Q: What surface does the binder cover on this salutaridine reductase-like protein from flowering plants (Mesangiospermae)?

Target: MAETIESPTVATKRCAVVTGANKGIGLEICRQLASKGVLVVLTARDEKKGLQAVENLKATGLCNVIFHQLDVMDPSSIASLGDFVKSHFGKLDILVTLFYWNQRFTT

Starting binder: QPYFGGPGGLIGIFENLKSLEDAEKKYEEFVKYYLEREDLSKKEKKEFKKAVKKNKKKFKQFKKLIKLVNN

Structure prediction before any mutation:
């Protein structure tokens, strides 16, 4: 089996996608992952809020964070993100997303 | 390795397609259990079903995302 030279280099740096990450738990996860050297794609539906969140993280010295717009309910938005991650990083190692699991949290 | 808990829902952290598929199966089992509860009102079940639709679509979309990037 032939082994590509580029595979070991890509494998040493992890790529994460975090959804709904302009605030709250998603933003904190982005901060923690970036502080550990993971390349973080911070995604949000609201482009302005997402860009501001990335700027805020960069202002604290974290440089491994980039923004990509994402509407998780829109298949073409998912495909656009997938094309971006594949063409720029070649892999997706970590996906962080929020699922509604327990309806009782609203009461 | 999925995490559970947090405001407004459960946080999922997935490293591959298999981990996402495993979480989907457990979610489907939870949905069946939850809808069989006799202490839920018709309104509560209806609101839960709306959330189930959103989560099922999320599972589908993220399986597609992982396949697109890693396949």
């Amino acid at each position: 089996m032939a082994e590509t030279i580029e595979s070991p280099t890509v494998a040493t740096k992890r790529c994460a996608v975090v959804t709904g990450a302009n605030k709250g738990i998603g933003l904190e996860i982005c901060r923690q992952l970036a502080s550990k050297g993971v390349l973080v794609v911070l995604t949000a539906r609201d482009e302005k809020k997402g860009l501001q969140a990335v700027e805020n993280l960069k202002a604290t010295g974290l440089c491994n964070v980039i923004f990509h717009q994402l509407d998780v309910m829109d298949p073409s938005s998912i495909a656009s993100l997938g094309d971006f991650v594949k063409s720029h990083f070649g892999k997706l190692d970590i996906l962080v997303t929020l699922f509604y699991w327990n309806q009782r949290f609203t009461t | 390795q999925p995490y559970f808990g947090g405001p407004g829902g459960l946080i999922g952290i997935f490293e591959n397609l298999k981990s996402l598929e495993d979480a989907e199966k457990k979610y489907e089992e939870f949905v069946k259990y939850y809808l069989e509860r006799e202490d839920l009102s018709k309104k509560e079940k209806k609101e839960f079903k709306k959330a189930v639709k959103k989560n099922k679509k999320k599972f589908k979309q993220f399986k597609k995302l992982i396949k697109l990037v890693n396949n």

A: A largely hydrophobic one. The binder's second strand pairs with the target strand running from Leu95 to Phe99, its second helix lies across the target's Val72 to Leu92, and its first helix meets the target's Trp101. All structures and effects on binding here come from computation, not experiment.

Q: The starting design is the current lead. Its Tyr34, in the first helix, grazes the target's Gln103. I claim Y34W binds better. Agree or disagree?

A: Disagree; it is predicted to be about equal. The tryptophan rests against the target's Trp101, while binder Lys54 loses the target's Met73, so gain and loss may cancel.

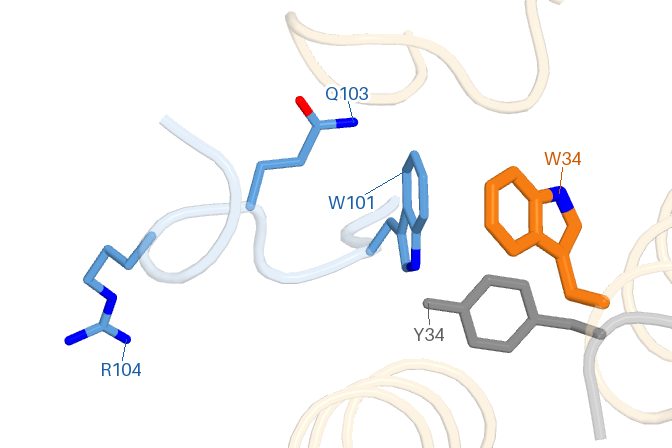
Y34W near the target's Trp101, Gln103 and Arg104, with the old side chain gray, the new one orange and target residues blue. Dashes in these pictures mark polar contacts in a single prediction; a bond that most other predictions lack is treated as absent in the text.

Q: Binder Arg37, in a loop, sits near the target's Arg104, also positive. Would R37Q bind better or worse?

A: Neither; the prediction is about the same. Glutamine makes no lasting contact, though binder Tyr34 gains a hydrogen bond to the target's Asn102. The charge repulsion apparently costs little.

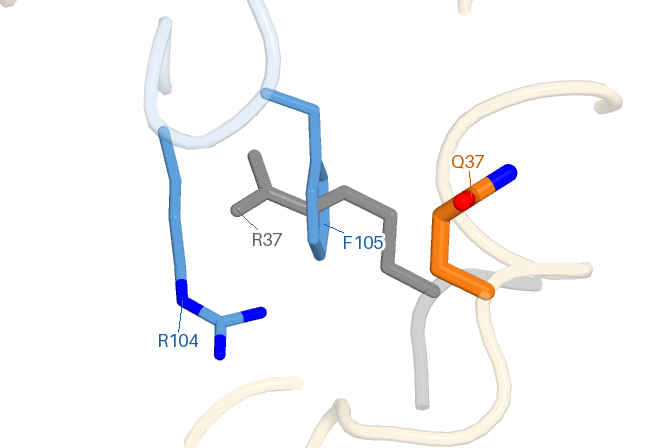
R37Q with the target's Arg104 and Phe105.

Q: Binder Phe14, on the second strand, forms a backbone hydrogen bond with the target's Leu95 and nestles against Leu95, Thr97 and Phe99. How does F14K rank against the current lead?

A: The lead is predicted to bind far more strongly. Lysine only brushes the target's Arg14 and Asp93. The backbone bonds to Leu95 and Phe99 pass to binder Ile13 and Gly9, suggesting that the strand slips by a residue without its hydrophobic anchor.

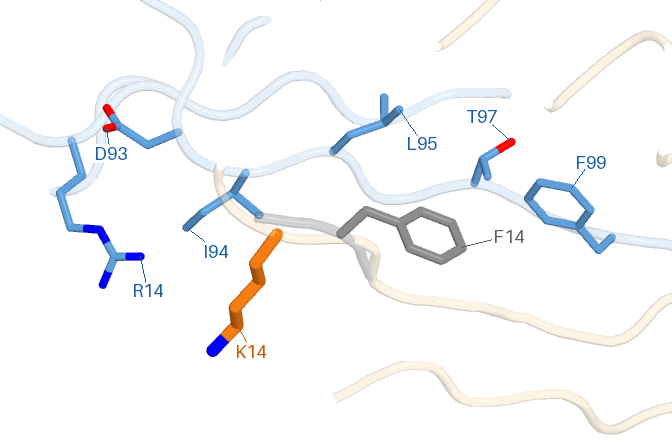
F14K with the target's Arg14, Asp93, Ile94, Leu95, Thr97 and Phe99.

Q: Binder Gly12, on the same strand, pairs with the backbone of the target's Thr97. Would G12A strengthen the grip?

A: No, predicted binding stays roughly where it was. Alanine keeps the bond and touches the target's Phe99, while binder Phe62 trades the target's Ile78 for Phe99. A methyl group seems to fit without adding much.

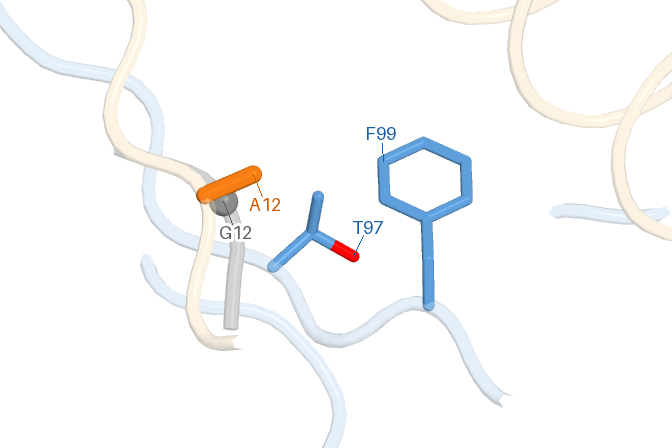
G12A with the target's Thr97 and Phe99.

Q: Next door, binder Ile11 leans on the target's Ile25. Suppose I say I11E is the better binder. Do you agree?

A: I disagree; it is predicted to bind worse. Glutamate lies against the target's Leu98 instead, and binder Tyr34 picks up the target's Phe105. A carboxylate among hydrophobic side chains probably gives up water without finding a compensating partner.

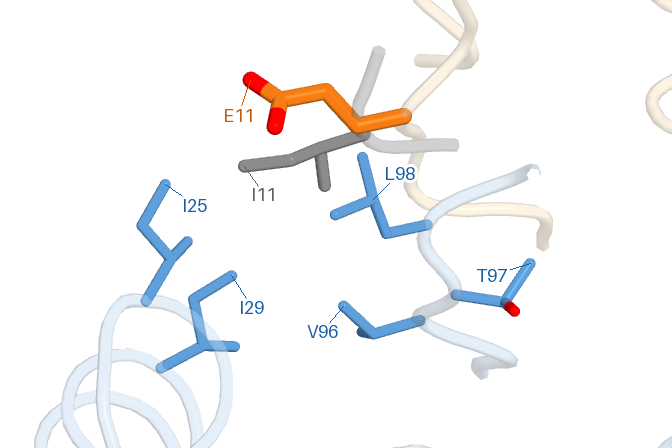
I11E with the target's Ile25, Ile29, Val96, Thr97 and Leu98.

Q: Binder Phe59, in the second helix, contacts the target's Phe99. Is F59L better or worse?

A: Worse than the current lead, by prediction. Leucine still reaches Phe99, so the contacts don't explain the drop. The larger, flat ring may fill the space more snugly.

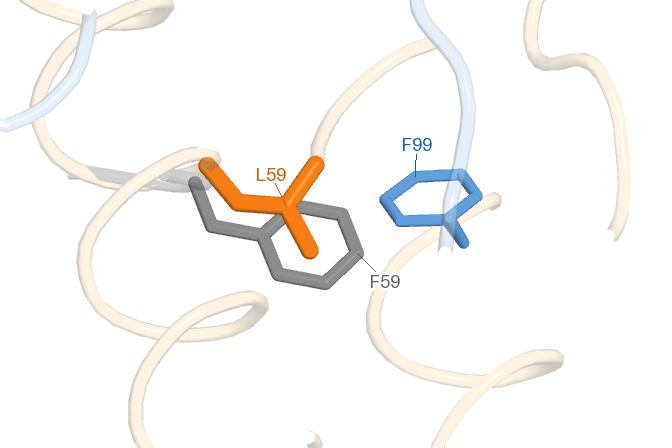
F59L with the target's Phe99.

Q: Binder Phe30, in the first helix, rests on the target's Trp101. Which binds more strongly, F30I or the current lead?

A: Neither; they look equivalent in the predictions. Isoleucine keeps the Trp101 contact, and binder Phe48 now meets the target's Phe105. Hydrophobic bulk seems sufficient here, even without a ring.

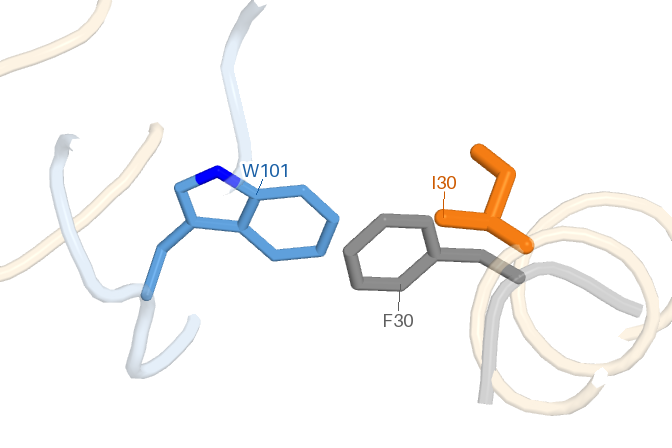
F30I with the target's Trp101.

Q: Back to binder Phe14, set against the target's Leu95, Thr97 and Phe99. Would F14Y tighten the hold?

A: No, it is predicted to weaken it. Tyrosine keeps those contacts and the backbone bond, though binder Lys54 loses the target's Met73. The added hydroxyl may be crowded or left unpaired in a hydrophobic site.

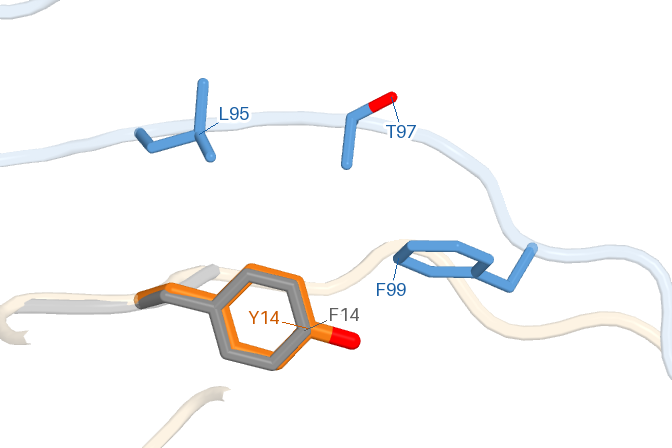
F14Y with the target's Leu95, Thr97 and Phe99.

Q: R37M replaces the binder arginine near the target's Arg104. My claim is that it beats the current lead. Agree?

A: Disagree; the two are computed to be about equal. Methionine finds no regular partner, while binder Gly8 gains a backbone bond with the target's Trp101. As with glutamine, removing the charge seems to make little difference.

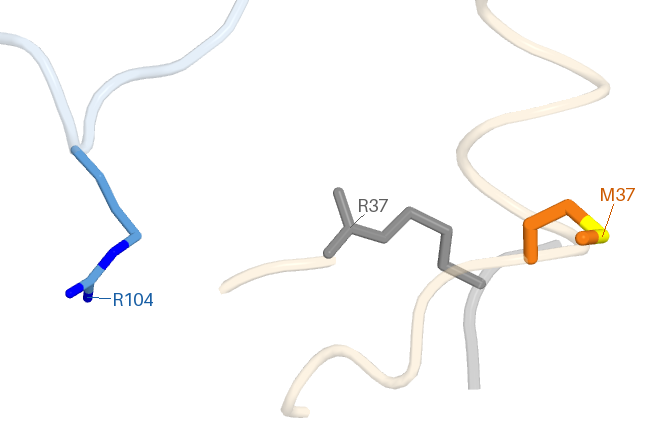
R37M with the target's Arg104.

Q: Binder Tyr27, in the first helix, lies against the target's Trp101. Would Y27R bind better or worse?

A: Far worse, in the prediction. The variant cannot be placed reliably on the target, so its contacts are unknown. One possibility is that the ring supports both Trp101 and the binder's own core, a role that suits charged arginine poorly.

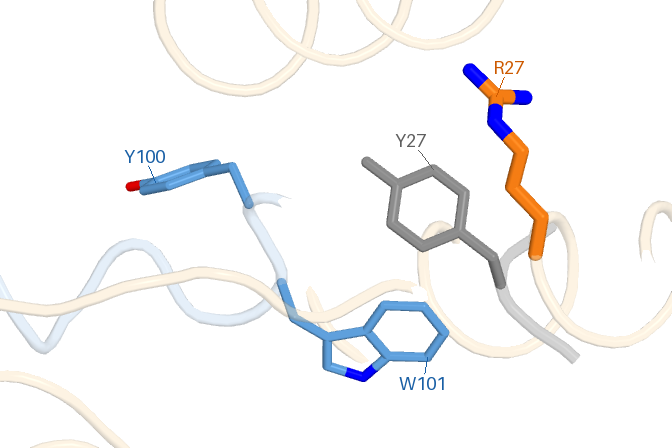
Y27R, laid onto the earlier design's pose, with the target's Tyr100 and Trp101.

Q: Binder Pro2, on the first strand, has no consistent contact with the target. How does P2F rank?

A: The variant is predicted to bind more strongly and becomes the current lead. The new ring meets the target's Phe99, although binder Phe14 loses its contact with Thr97. Covering more of Phe99 probably helps, and replacing proline may also suit the strand.

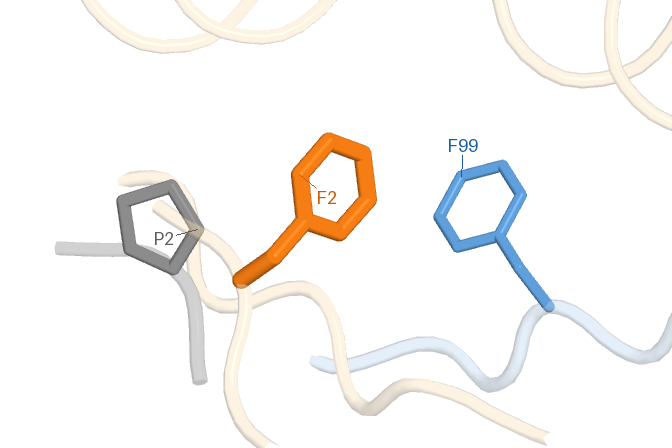
P2F with the target's Phe99.

Q: Binder Phe48, in the second helix, makes no sustained target contact in this lead. Would adding F48L strengthen the grip?

A: No, predicted binding hardly moves. The leucine and binder Leu40 both reach the target's Phe105, and binder Phe4 touches Trp101. These contacts may be too peripheral to matter much.

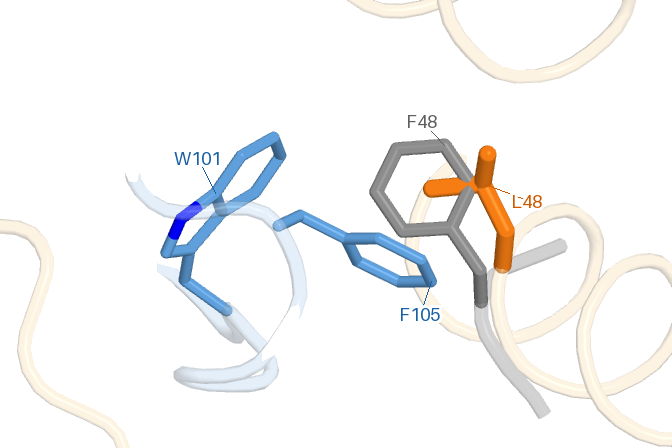
F48L with the target's Trp101 and Phe105.

Q: Binder Phe14 now touches the target's Leu95 and Phe99, with the backbone bond intact. I claim F14W improves on the current lead. Agree or disagree?

A: Disagree; it is predicted to bind far worse. Tryptophan keeps the backbone bond and Phe99 but trades side-chain contact with Leu95 for Thr97, and binder Phe2 loses Phe99. Gains elsewhere, including a salt bridge from binder Glu15 to the target's Arg14, don't compensate. Taken with lysine and tyrosine, this suggests a site that favors a nonpolar ring no larger than phenylalanine's.

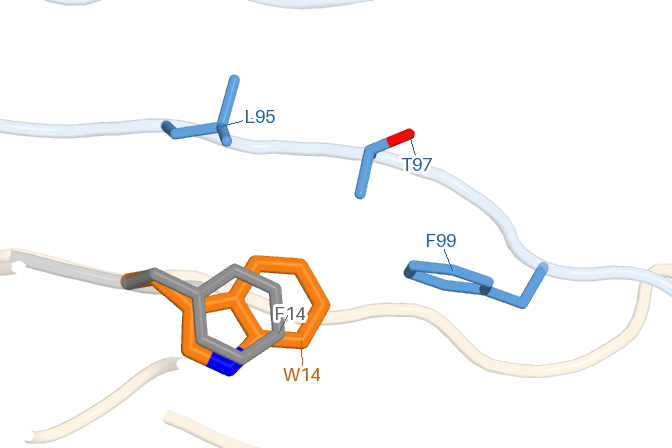
F14W with the target's Leu95, Thr97 and Phe99.

Q: Binder Lys64, in the second helix, just skims the target's Pro75. Is K64E better or worse?

A: Neither; it is predicted to be about the same. Glutamate stays clear of the target, while binder Leu65 gains the target's Ile78 and the Glu15 salt bridge appears again. The position probably faces solvent, where either charge is tolerated.

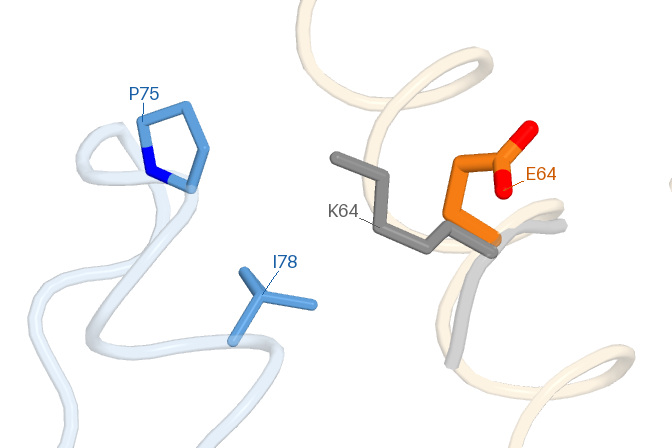
K64E with the target's Pro75 and Ile78.

Q: In the current lead, binder Ile11 touches the target's Ile25, Ile29 and Leu98. Which binds more strongly, that lead or its I11L variant?

A: The variant appears stronger in the predictions and takes over as the current lead, keeping P2F. Leucine retains Ile29 and Leu98 but not Ile25. Elsewhere, binder Phe4 contacts the target's Trp101, and binder Arg37 hydrogen-bonds to the backbone of the target's Thr107. Unlike glutamate, leucine keeps the site hydrophobic, and its different branching may let the binder settle better.

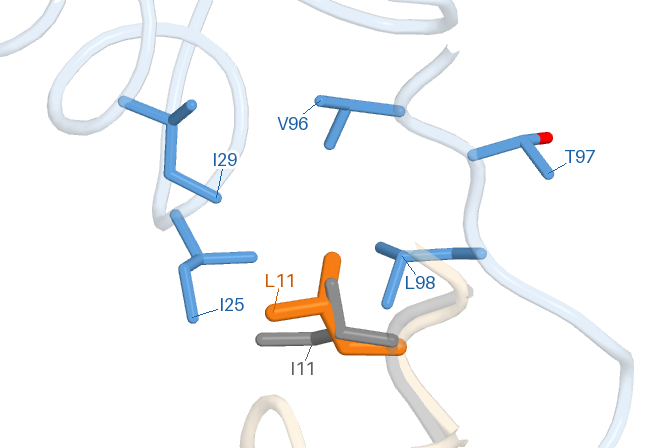
I11L with the target's Ile25, Ile29, Val96, Thr97 and Leu98.

Q: With binder Arg37 now bonded to the target's Thr107 backbone, would R37I strengthen the grip?

A: No, it is predicted to weaken it. Isoleucine cannot make that bond and finds no other partner. Binder Phe4 loses the target's Trp101 and Thr106, and binder Phe48 loses Phe105, though binder Lys54 gains Met73. Arginine may now help hold the target's tail, a bond it lacks in the design where glutamine and methionine are neutral. Isoleucine's branched shape could also suit the loop poorly.

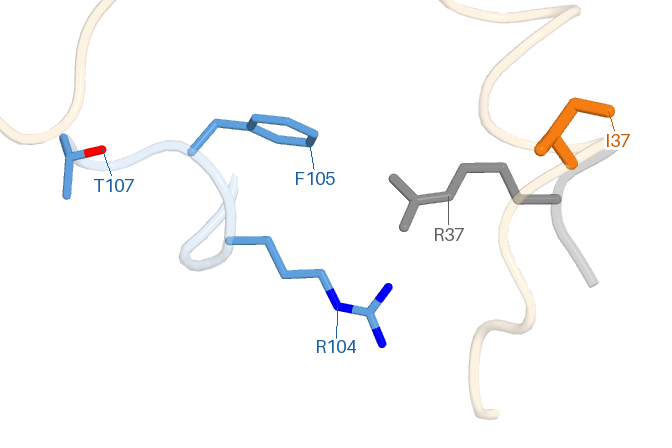
R37I with the target's Arg104, Phe105 and Thr107.

Q: Which design is best overall?

A: The one carrying P2F and I11L. It is predicted to bind far better than the start, with a confidently modelled interface.

Final binder: QFYFGGPGGLLGIFENLKSLEDAEKKYEEFVKYYLEREDLSKKEKKEFKKAVKKNKKKFKQFKKLIKLVNN

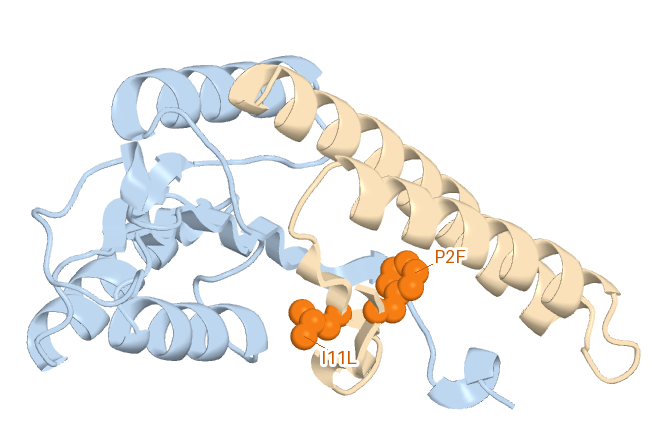
The final complex, with the target pale blue, the binder pale orange and the side chains that differ from the start as orange spheres.

Q: What does this target want from a binder?

A: The predictions favor a strand whose positions 10, 12 and 14 pair with the backbone of the target's Phe99, Thr97 and Leu95. Around Phe99, they favor phenylalanine at binder positions 2, 14 and 59. Binder position 11 does best with leucine against the target's Ile29 and Leu98. Tyrosine is worth keeping at binder position 27, as is arginine at 37 once it reaches the target's Thr107. Binder Phe62, Leu65 and Val69 cover further hydrophobic surface, though no substitution tests them.

There is more freedom in the binder at 12 (glycine or alanine), 30 and 48 (aromatic or aliphatic), 34 (tyrosine or tryptophan) and 64 (either charge). The predictions argue against charge at 11, 14 or 27, a hydroxyl or larger ring at 14, leucine at 59 and isoleucine at 37. Extra contacts around the target's Phe105 do not by themselves bring a predicted gain.